# Redesigning an antibody Fv against a KilA-N domain protein from Mucilaginibacter

Target, KilA-N DNA-binding domain-containing protein: MSGQDQQPLNQVYWLRGQKVMIDEDVAALFQINLGVLRRAVSRNKRRFPPDFLFTPTSEEWLQLERQAGSSLRIGGGQIPLVFTEAGLLMASGVIKSDVAVKISIEIINGFFQIAKNINR

Starting antibody, heavy-chain and light-chain variable domains: VH: EVQLQQSGAELVRAGSSVKMSCKASGYTFTSHDMNWVKQRPGQGLEWIGYIYPGTGTTKYNEKFKGKTTLTVDKSSSTAYMQLRSLTSEDSAVYFCARLSQLGGWLVLAYWGQGTTLTVSS VL: DIQMTQTTSSLSASLGDRVTISCRASQDIGFQLNWYQQKPDGTVKLLIYYTDDLASGVPSRFSGSGSGTDYSLTISNLEQEDIATYFCQQLFLVHTTFGGGTKLEIK

Computed backbone of the complex, before any changes:
């Protein structure tokens, strides 16, 4: 049963030639509130270089809005944080939710499989 | 070497309009938001709005929407702010400031020298 | 709109002192707080961004801290050139706002 009330929790956008997610969707992915996510980033600031996490420029914000169909501004014009794939992977390692732990373990297992195949 | 050079002081009558300028150099003008900030004498800073020169897209502080028009001239790398229906409350120093991204974070890293506007009755 | 409050509007200190300037946001701003210095001649420059990162060329005697709604700027070993007004700014919303400023004088 696909309900009309089901919203995708994980909207993916394209910026800088790569996949990105905005912080509200990252928080939803990890089943935490936005404040918890932003605190985790701040406490682990050195794990989030600009290639992992950034605030979008106006040009980039307009690109995100075009991809979303004009509805990114929730709560009165908050500037989002934007996570790249590397930023999302790092976030899974610093966030304490059960979902984030599961994602971290799957990433580590996947990397281990690739490393075993390359070294053979 | 980013420089923002603002137009000179203005003395204008209440009820009239004024247009001041901010000429940018040392960077790609069309790629960065230009912000405008008001400072009344002896008081703090108040954000007016920005214009993105690449598309002409603007965002305004609601307080200034009926008062202010932001425009750009790409060929001269110059941003303009027009204030209309001037009153004594509009007497202030007005700054242009370029939005920048440092370490992935948005900041107003470069400021013009300010334009003093005095509105006389 | 997010109101930024600097309760201390004016502050006097001696050369070599350690000075702390406070800034409070009306809601959580997610560490998206910048500090600016306005010299007596009116020129404004960025000091600190994202709560505690120093802008290029800013002396290490300047530091920032805070979280949630409460933030501060600290100047250690106060020098004559630090005579200025200091403003905090939130860039959590597109509608950015500034604190009322804290004027620092050296006696």
């Amino acid at each position: 049963m696909s309900g009309q009330d089901q919203q995708p929790l994980n909207q993916v956008y394209w910026l800088r030639g790569q996949k990105v997610m905005i912080d509200e969707d990252v928080a939803a992915l990890f089943q935490i509130n936005l404040g918890v996510l932003r605190r985790a980033v701040s406490r682990n600031k050195r794990r989030f270089p600009p290639d992992f996490l950034f605030t979008p420029t106006s040009e980039e914000w307009l690109q995100l809005e075009r991809q979303a169909g004009s509805s990114l501004r929730i709560g009165g014009g908050q500037i989002p944080l934007v996570f790249t794939e590397a930023g999302l992977l790092m976030a899974s390692g610093v966030i304490k939710s059960d979902v984030a732990v599961k994602i971290s373990i799957e990433i580590i297992n996947g990397f281990f499989q690739i490393a075993k195949n390359i070294n053979r | 070497e980013v420089q923002l050079q603002q137009s000179g002081a203005e003395l204008v009558r209440a009820g009239s309009s004024v247009k001041m300028s901010c000429k940018a150099s040392g960077y790609t003008f069309t790629s960065h938001d230009m912000n405008w900030v008001k400072q009344r004498p002896g008081q703090g800073l108040e954000w007016i709005g920005y214009i993105y020169p690449g598309t002409g897209t603007t965002k305004y502080n609601e307080k200034f929407k009926g008062k202010t028009t932001l425009t750009v001239d790409k060929s001269s790398s110059t941003a303009y702010m027009q204030l209309r229906s001037l009153t004594s409350e509009d007497s202030a120093v007005y700054f242009c400031a370029r939005l920048s991204q440092l370490g992935g974070w948005l900041v107003l890293a470069y400021w013009g020298q300010g334009t003093t506007l005095t509105v006389s009755s | 709109d997010i109101q930024m409050t600097q309760t201390t509007s004016s502050l006097s200190a001696s050369l070599g002192d350690r000075v702390t300037i406070s800034c409070r946001a009306s809601q959580d701003i997610g560490f998206q707080l910048n500090w600016y210095q306005q010299k007596p001649d009116g020129t404004v420059k960025l000091l600190i961004y994202y709560t505690d990162d120093l802008a290029s060329g800013v002396p290490s005697r300047f530091s920032g801290s805070g979280s949630g709604t409460d933030y501060s700027l600290t100047i250690s070993n106060l020098e004559q050139e630090d005579i200025a007004t200091y403003f905090c700014q939130q860039l959590f919303l597109v509608h950015t706002t500034f604190g009322g400023g804290t004027k620092l004088e050296i006696k």

Residues are numbered sequentially along each chain, not by an antibody scheme. The site on the target combines helix residues (Arg38, Arg39, Ser42 and Lys45 on one stretch, Ser58, Glu59 and Leu62 on another) with loops around Pro50 to Thr57 and Gly76 to Leu81. It therefore offers positive charge, one prominent acid and several greasy patches.

In the starting model, heavy-chain CDR-H3 lay along the target's Leu53 to Thr55 loop, with heavy-chain Gly104 bonded to Thr55 through its backbone. Heavy-chain Asp33 and Tyr52 met Ser58 and Glu59. Light-chain Asp52 and Asp53 formed salt bridges with Lys45, while light-chain CDR-L3 ran along Gly77 to Ile79. The structures are computed, and so is every verdict below: each comes from an interface score given by a structure prediction model, and no experiment has confirmed any of them.

## 1. Light-chain Leu93Met and Val94Ile

This design changed two neighbours in CDR-L3, and the modelled interface improved. Leu93 had packed against target Gln78; Met93 touched Gly77 as well. Ile94 kept the backbone hydrogen bond to Gly77 but shifted its packing from Ile79 to Gly77. Longer nonpolar side chains probably suited this loop, though the pair cannot be separated. Both substitutions entered the reference.

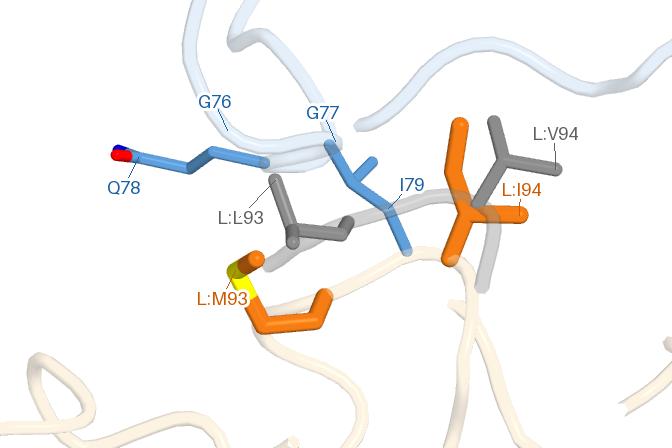
Light-chain Leu93Met and Val94Ile near target Gly76, Gly77, Gln78 and Ile79, with the old side chains gray, the new ones orange and the target blue. Here and below, any dashes link polar atoms that lie close in one sampled model; the text counts only contacts that most of the models share.

## 2. Heavy-chain Thr55Lys

This single CDR-H2 substitution was predicted to strengthen binding. Thr55 had made only slight contact with target Leu62. Lys55 formed a salt bridge with target Glu59, a likely reason for the gain, even though it also sat near the like-charged Arg66. Lys55 joined the reference.

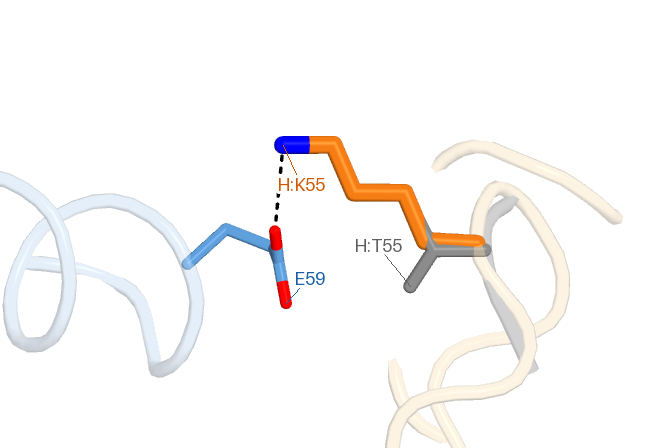
Heavy-chain Thr55Lys beside target Glu59.

## 3. Heavy-chain Tyr52Phe and Leu106Asp

Together, these CDR-H2 and CDR-H3 substitutions were predicted to be severely damaging. Leu106 had packed on target Thr55 and Ile79 and made a backbone hydrogen bond to Thr55; Asp106 kept only packing on Thr55. Phe52 actually touched more of the target (Ser58, Glu59 and Leu62), but the Lys55 salt bridge with Glu59 disappeared. A charged side chain in place of a greasy one near Ile79 may have been costly. The reference stayed as it was.

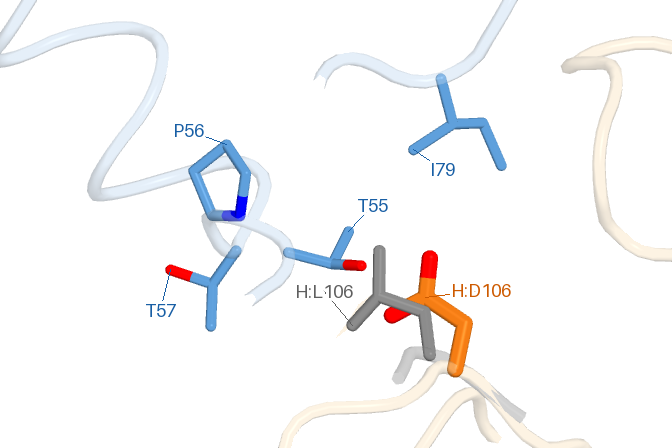
Heavy-chain Leu106Asp near target Thr55, Pro56, Thr57 and Ile79.

## 4. Heavy-chain Tyr52Ile and Leu106Phe

The same two positions received different residues, and the modelled interface again deteriorated sharply. Ile52 exchanged Tyr52's packing on target Glu59 for packing on Ser58. Phe106 still packed on Thr55 and Ile79 and added Thr57, but lost the backbone hydrogen bond to Thr55. The Lys55 salt bridge vanished too. Nonpolar character at 106 was evidently not enough to rescue this pair, and the contacts do not show which change did more harm. Neither was kept.

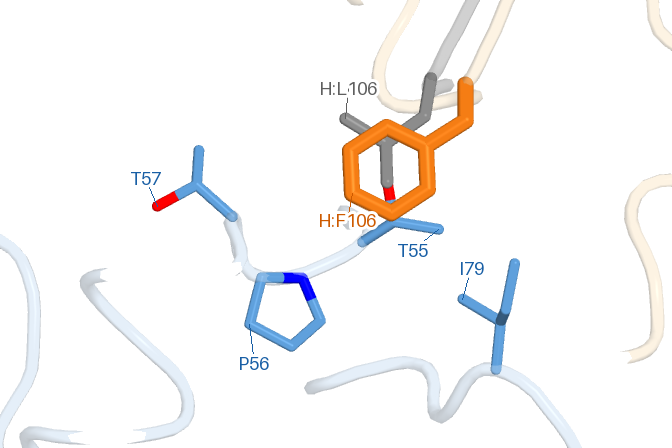
Heavy-chain Leu106Phe near target Thr55, Pro56, Thr57 and Ile79.

## 5. Heavy-chain Gly104Lys and light-chain Gly30Asp

This design, which replaced a glycine in each chain, was predicted to weaken binding greatly. In the reference, heavy-chain Gly104 made backbone hydrogen bonds with target Thr55, and light-chain Gly30 made one to Arg38. Neither replacement could be placed reliably in the model, so there are no new contacts to interpret. Bulk and charge where there had been no side chain are plausible culprits. The reference was unchanged.

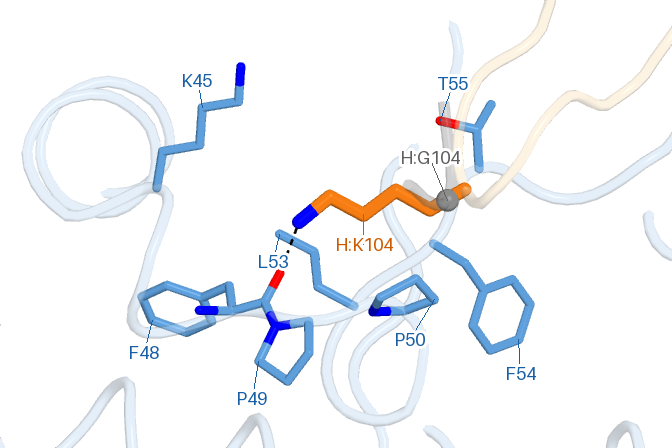
Heavy-chain Gly104Lys near target Lys45 and the Phe48 to Thr55 loop.

## 6. Heavy-chain Gly103Asp and Gly104Val

With both CDR-H3 glycines replaced, the modelled interface became far worse. On paper there were gains: Asp103 formed a salt bridge with target Lys45, and Val104 packed on Leu53 and Leu81. Against that, part of the backbone hydrogen bonding between position 104 and Thr55 was lost, as were the bonds from Gln101 to the Thr55 backbone and from heavy-chain Thr57 to Glu59. The new salt bridge apparently did not compensate for this disruption. Both glycines remained in the reference.

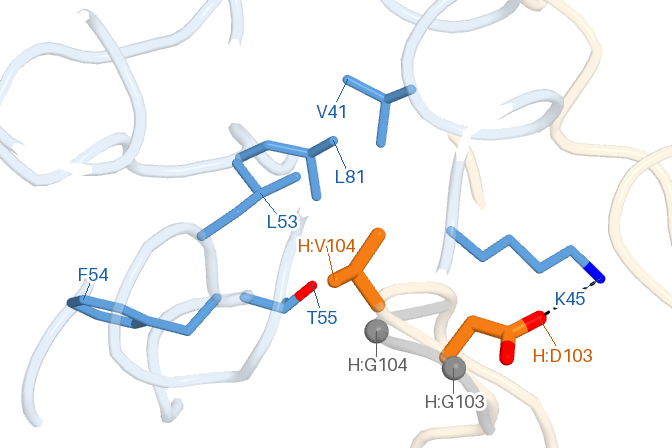
Heavy-chain Gly103Asp and Gly104Val near target Val41, Lys45, Leu53, Phe54, Thr55 and Leu81.

## 7. Light-chain Phe92Tyr and Met93His

This CDR-L3 pair was predicted to be tolerated, leaving the score about level. Tyr92 kept Phe92's packing on target Arg38 and Gln78 and its backbone bond with Ile79, and gained a hydrogen bond to Gln78. His93 gave up packing on Gln78 but bonded to the backbone of Gly76. Polar gains and lost packing may have offset each other. With no improvement, the pair was not adopted.

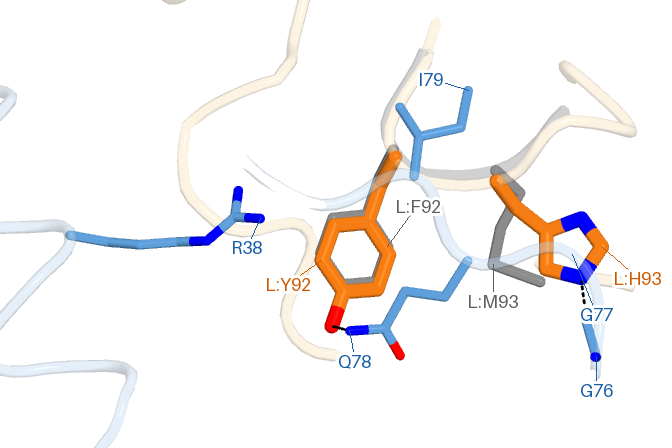
Light-chain Phe92Tyr and Met93His near target Arg38, Gly76, Gly77, Gln78 and Ile79.

## 8. Heavy-chain Tyr52Phe with light-chain Gln32Asn and Leu91Ile

These three substitutions together were predicted to weaken binding. Phe52 packed on target Ser58 as well as Glu59, and Ile91 was as marginal as Leu91 had been. Asn32, however, lost Gln32's hydrogen bond to Arg38, perhaps because its side chain is shorter. Bonds from heavy-chain Thr57 to Glu59 and light-chain Gly30 to Arg38 also went. The blame cannot be assigned to one residue, and none was carried forward.

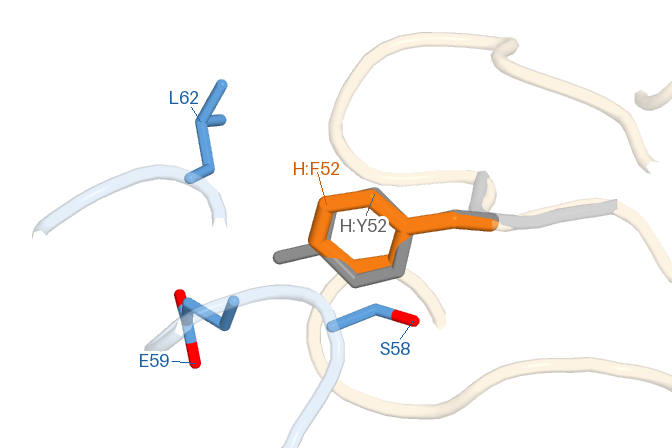
Heavy-chain Tyr52Phe near target Ser58, Glu59 and Leu62.

## 9. Heavy-chain Gln101Phe

This lone CDR-H3 substitution was predicted to be highly damaging. The side chain of Gln101 had hydrogen-bonded to the backbone of target Thr55. Phe101 had no reliable position in the model, and its nonpolar side chain cannot make such a bond, which probably contributed to the loss. Gln101 stayed.

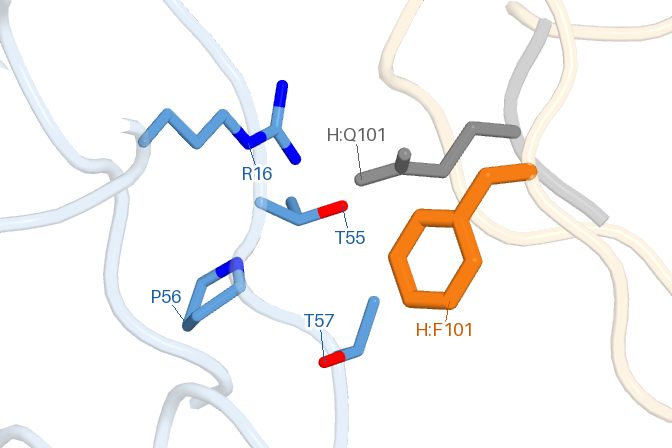
Heavy-chain Gln101Phe near target Arg16, Thr55, Pro56 and Thr57.

## 10. Light-chain Ile29Asp

One change in CDR-L1 made the modelled interface much worse. Ile29 had only grazed target Arg38, whereas Asp29 gained packing and a hydrogen bond with Gln78. Meanwhile, the neighbouring Gly30 lost its backbone bond to Arg38. Swapping a nonpolar residue for a charged one may have upset the loop, but the direct contacts alone do not explain so large a drop. Ile29 was retained.

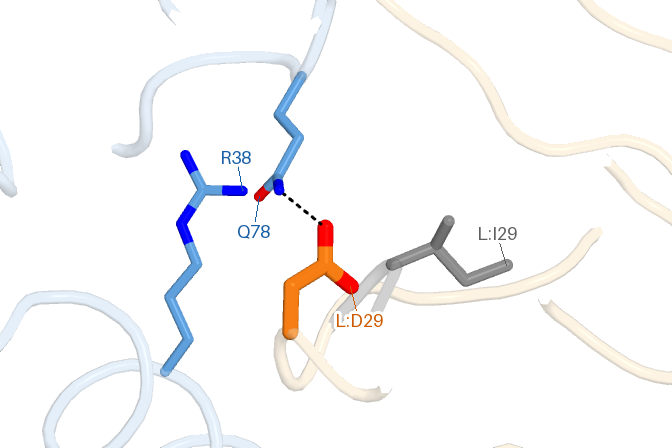
Light-chain Ile29Asp near target Arg38 and Gln78.

## 11. Heavy-chain Gly103Pro and light-chain Phe31Ser

This cross-chain pair was predicted to be damaging. Pro103 gained packing on target Pro50, but the small Ser31 gave up nearly all of Phe31's contact with Arg38, Arg39 and Ser42. The salt bridge between Lys55 and Glu59 was also missing. Lost aromatic surface may have mattered, though the pairing leaves that open. The reference did not change.

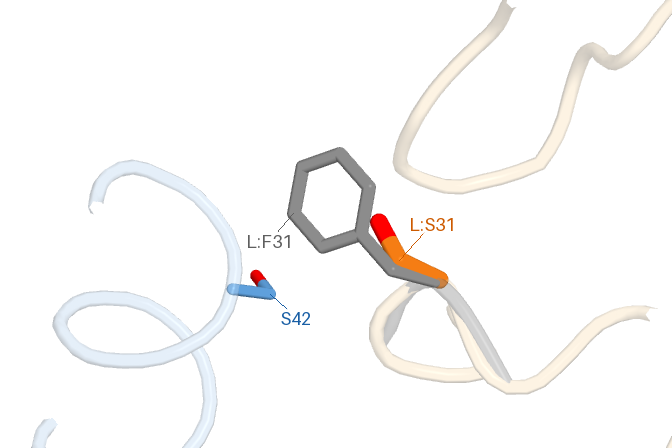
Light-chain Phe31Ser near target Ser42.

## 12. Light-chain Tyr49Phe

This framework substitution was predicted to be neutral. Tyr49 had barely reached target Lys45, and Phe49 made no consistent contact at all. Removing a hydroxyl that did little at the interface would be expected to cost little. Tyr49 stayed in the reference.

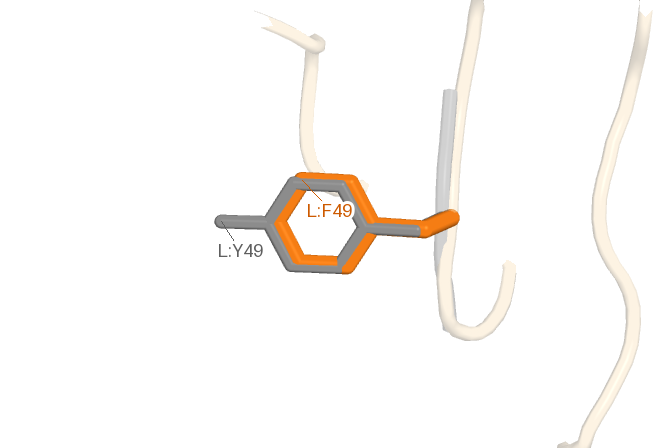
Light-chain Tyr49Phe, with no target residue close enough to be drawn.

## 13. Light-chain Phe31Tyr, Tyr50Asp and Asp52Tyr

This triple substitution was predicted to weaken binding drastically. The reference had Phe31 against Arg38, Arg39 and Ser42, Tyr50 packed on and backbone-bonded to Lys45, and Asp52 in a salt bridge with Lys45. None of the three replacements settled into a trustworthy position. Moving the acid from 52 to 50 evidently did not preserve the arrangement around Lys45, but the individual effects are unknown. All three were dropped.

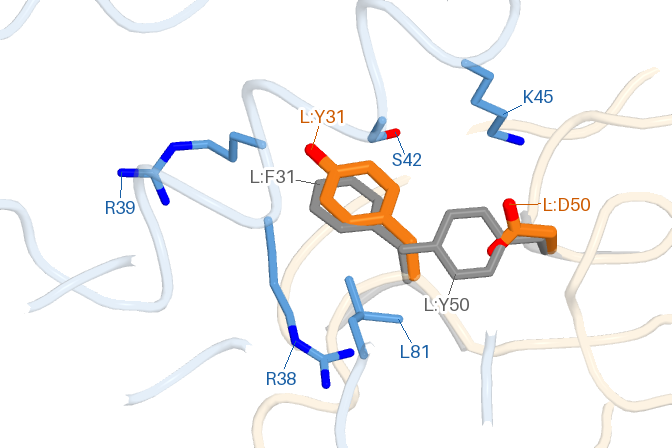
Light-chain Phe31Tyr and Tyr50Asp near target Arg38, Arg39, Ser42, Lys45 and Leu81.

## 14. Light-chain Phe31Gln

Tested alone, this CDR-L1 substitution left the predicted interface essentially level. Gln31 only brushed target Ser42 and Lys45, in place of Phe31's broad packing. The model also lost the heavy-chain Lys55 and Thr57 contacts with Glu59, while light-chain Leu91 gained packing on Ile79. The contact list would suggest a penalty, so it does not account for the level result. Phe31 remained.

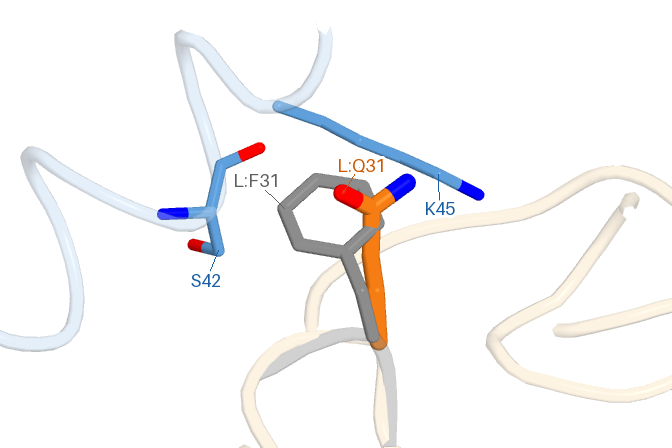
Light-chain Phe31Gln near target Ser42 and Lys45.

## 15. Heavy-chain Gly104Pro with light-chain Asp53Ser and Phe92Tyr

This combination was predicted to be advantageous. Pro104 packed on target Pro50, Leu53 and Phe54 while keeping Gly104's backbone hydrogen bonds with Thr55. Ser53 replaced a salt bridge to Lys45 with a hydrogen bond, and Asp52 still supplied a charge there. Tyr92 kept Phe92's contacts. Added nonpolar contact at 104 is a plausible source of the gain, but the three were never separated. All three entered the reference.

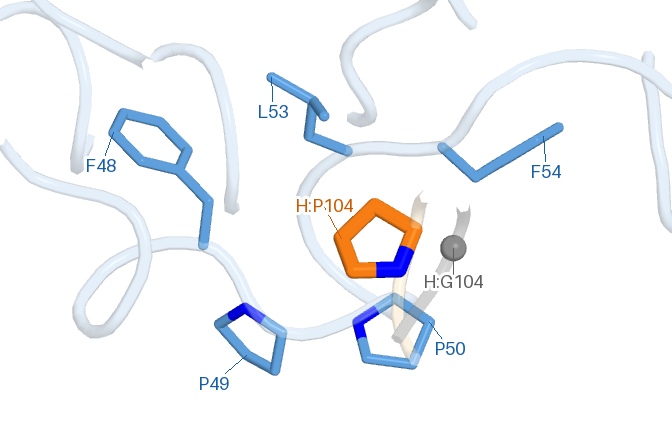
Heavy-chain Gly104Pro near target Phe48, Pro49, Pro50, Leu53 and Phe54.

## The final design

The last design was the best overall, and was predicted to be far better than the starting antibody. It carries heavy-chain Thr55Lys and Gly104Pro, and light-chain Asp53Ser, Phe92Tyr, Leu93Met and Val94Ile.

Final antibody, heavy-chain and light-chain variable domains: VH: EVQLQQSGAELVRAGSSVKMSCKASGYTFTSHDMNWVKQRPGQGLEWIGYIYPGKGTTKYNEKFKGKTTLTVDKSSSTAYMQLRSLTSEDSAVYFCARLSQLGPWLVLAYWGQGTTLTVSS VL: DIQMTQTTSSLSASLGDRVTISCRASQDIGFQLNWYQQKPDGTVKLLIYYTDSLASGVPSRFSGSGSGTDYSLTISNLEQEDIATYFCQQLYMIHTTFGGGTKLEIK

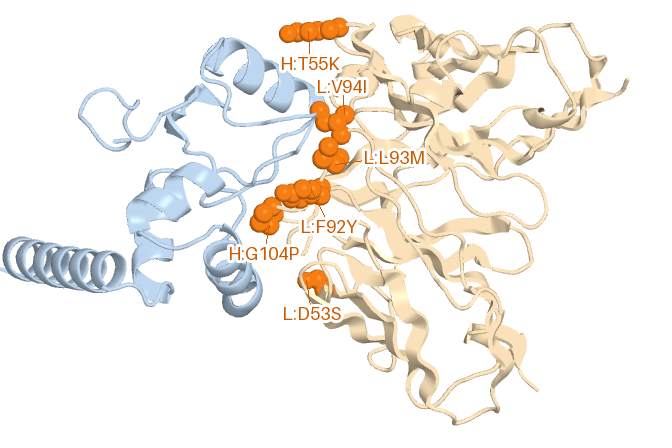
The whole final complex, with the target pale blue, the binder pale orange and the side chains that differ from the start shown as orange spheres.

## What this target wants from a binder

The predictions favor a heavy-chain CDR-H3 that follows the target's Leu53 to Thr55 loop closely. Position 101 needs a polar side chain that can reach the Thr55 backbone, as Gln does; Phe alone was badly damaging. Position 104 favors a residue that preserves the backbone bonds to Thr55. Pro did so in a winning combination, while Lys and Val appeared in poor ones. Leu106 is best left alone, since Asp and Phe both coincided with large losses, although Tyr52 changed each time.

In CDR-H2, a positive residue at 55 suits target Glu59. That salt bridge is not the whole story, because the Phe31Gln model lost it without a penalty.

On the light chain, an acid at 52 facing Lys45 looks worth keeping, while 53 can apparently be a small polar residue. CDR-L3 favors an aromatic residue at 92 and longer nonpolar ones at 93 and 94, with His at 93 tolerated alongside Tyr92. Ile29 should not become Asp. Position 31 accepted Gln, so its aromatic ring seems useful but not essential.

More broadly, a new contact did not guarantee a better prediction: several designs gained salt bridges or packing and still lost ground when the surrounding network shifted.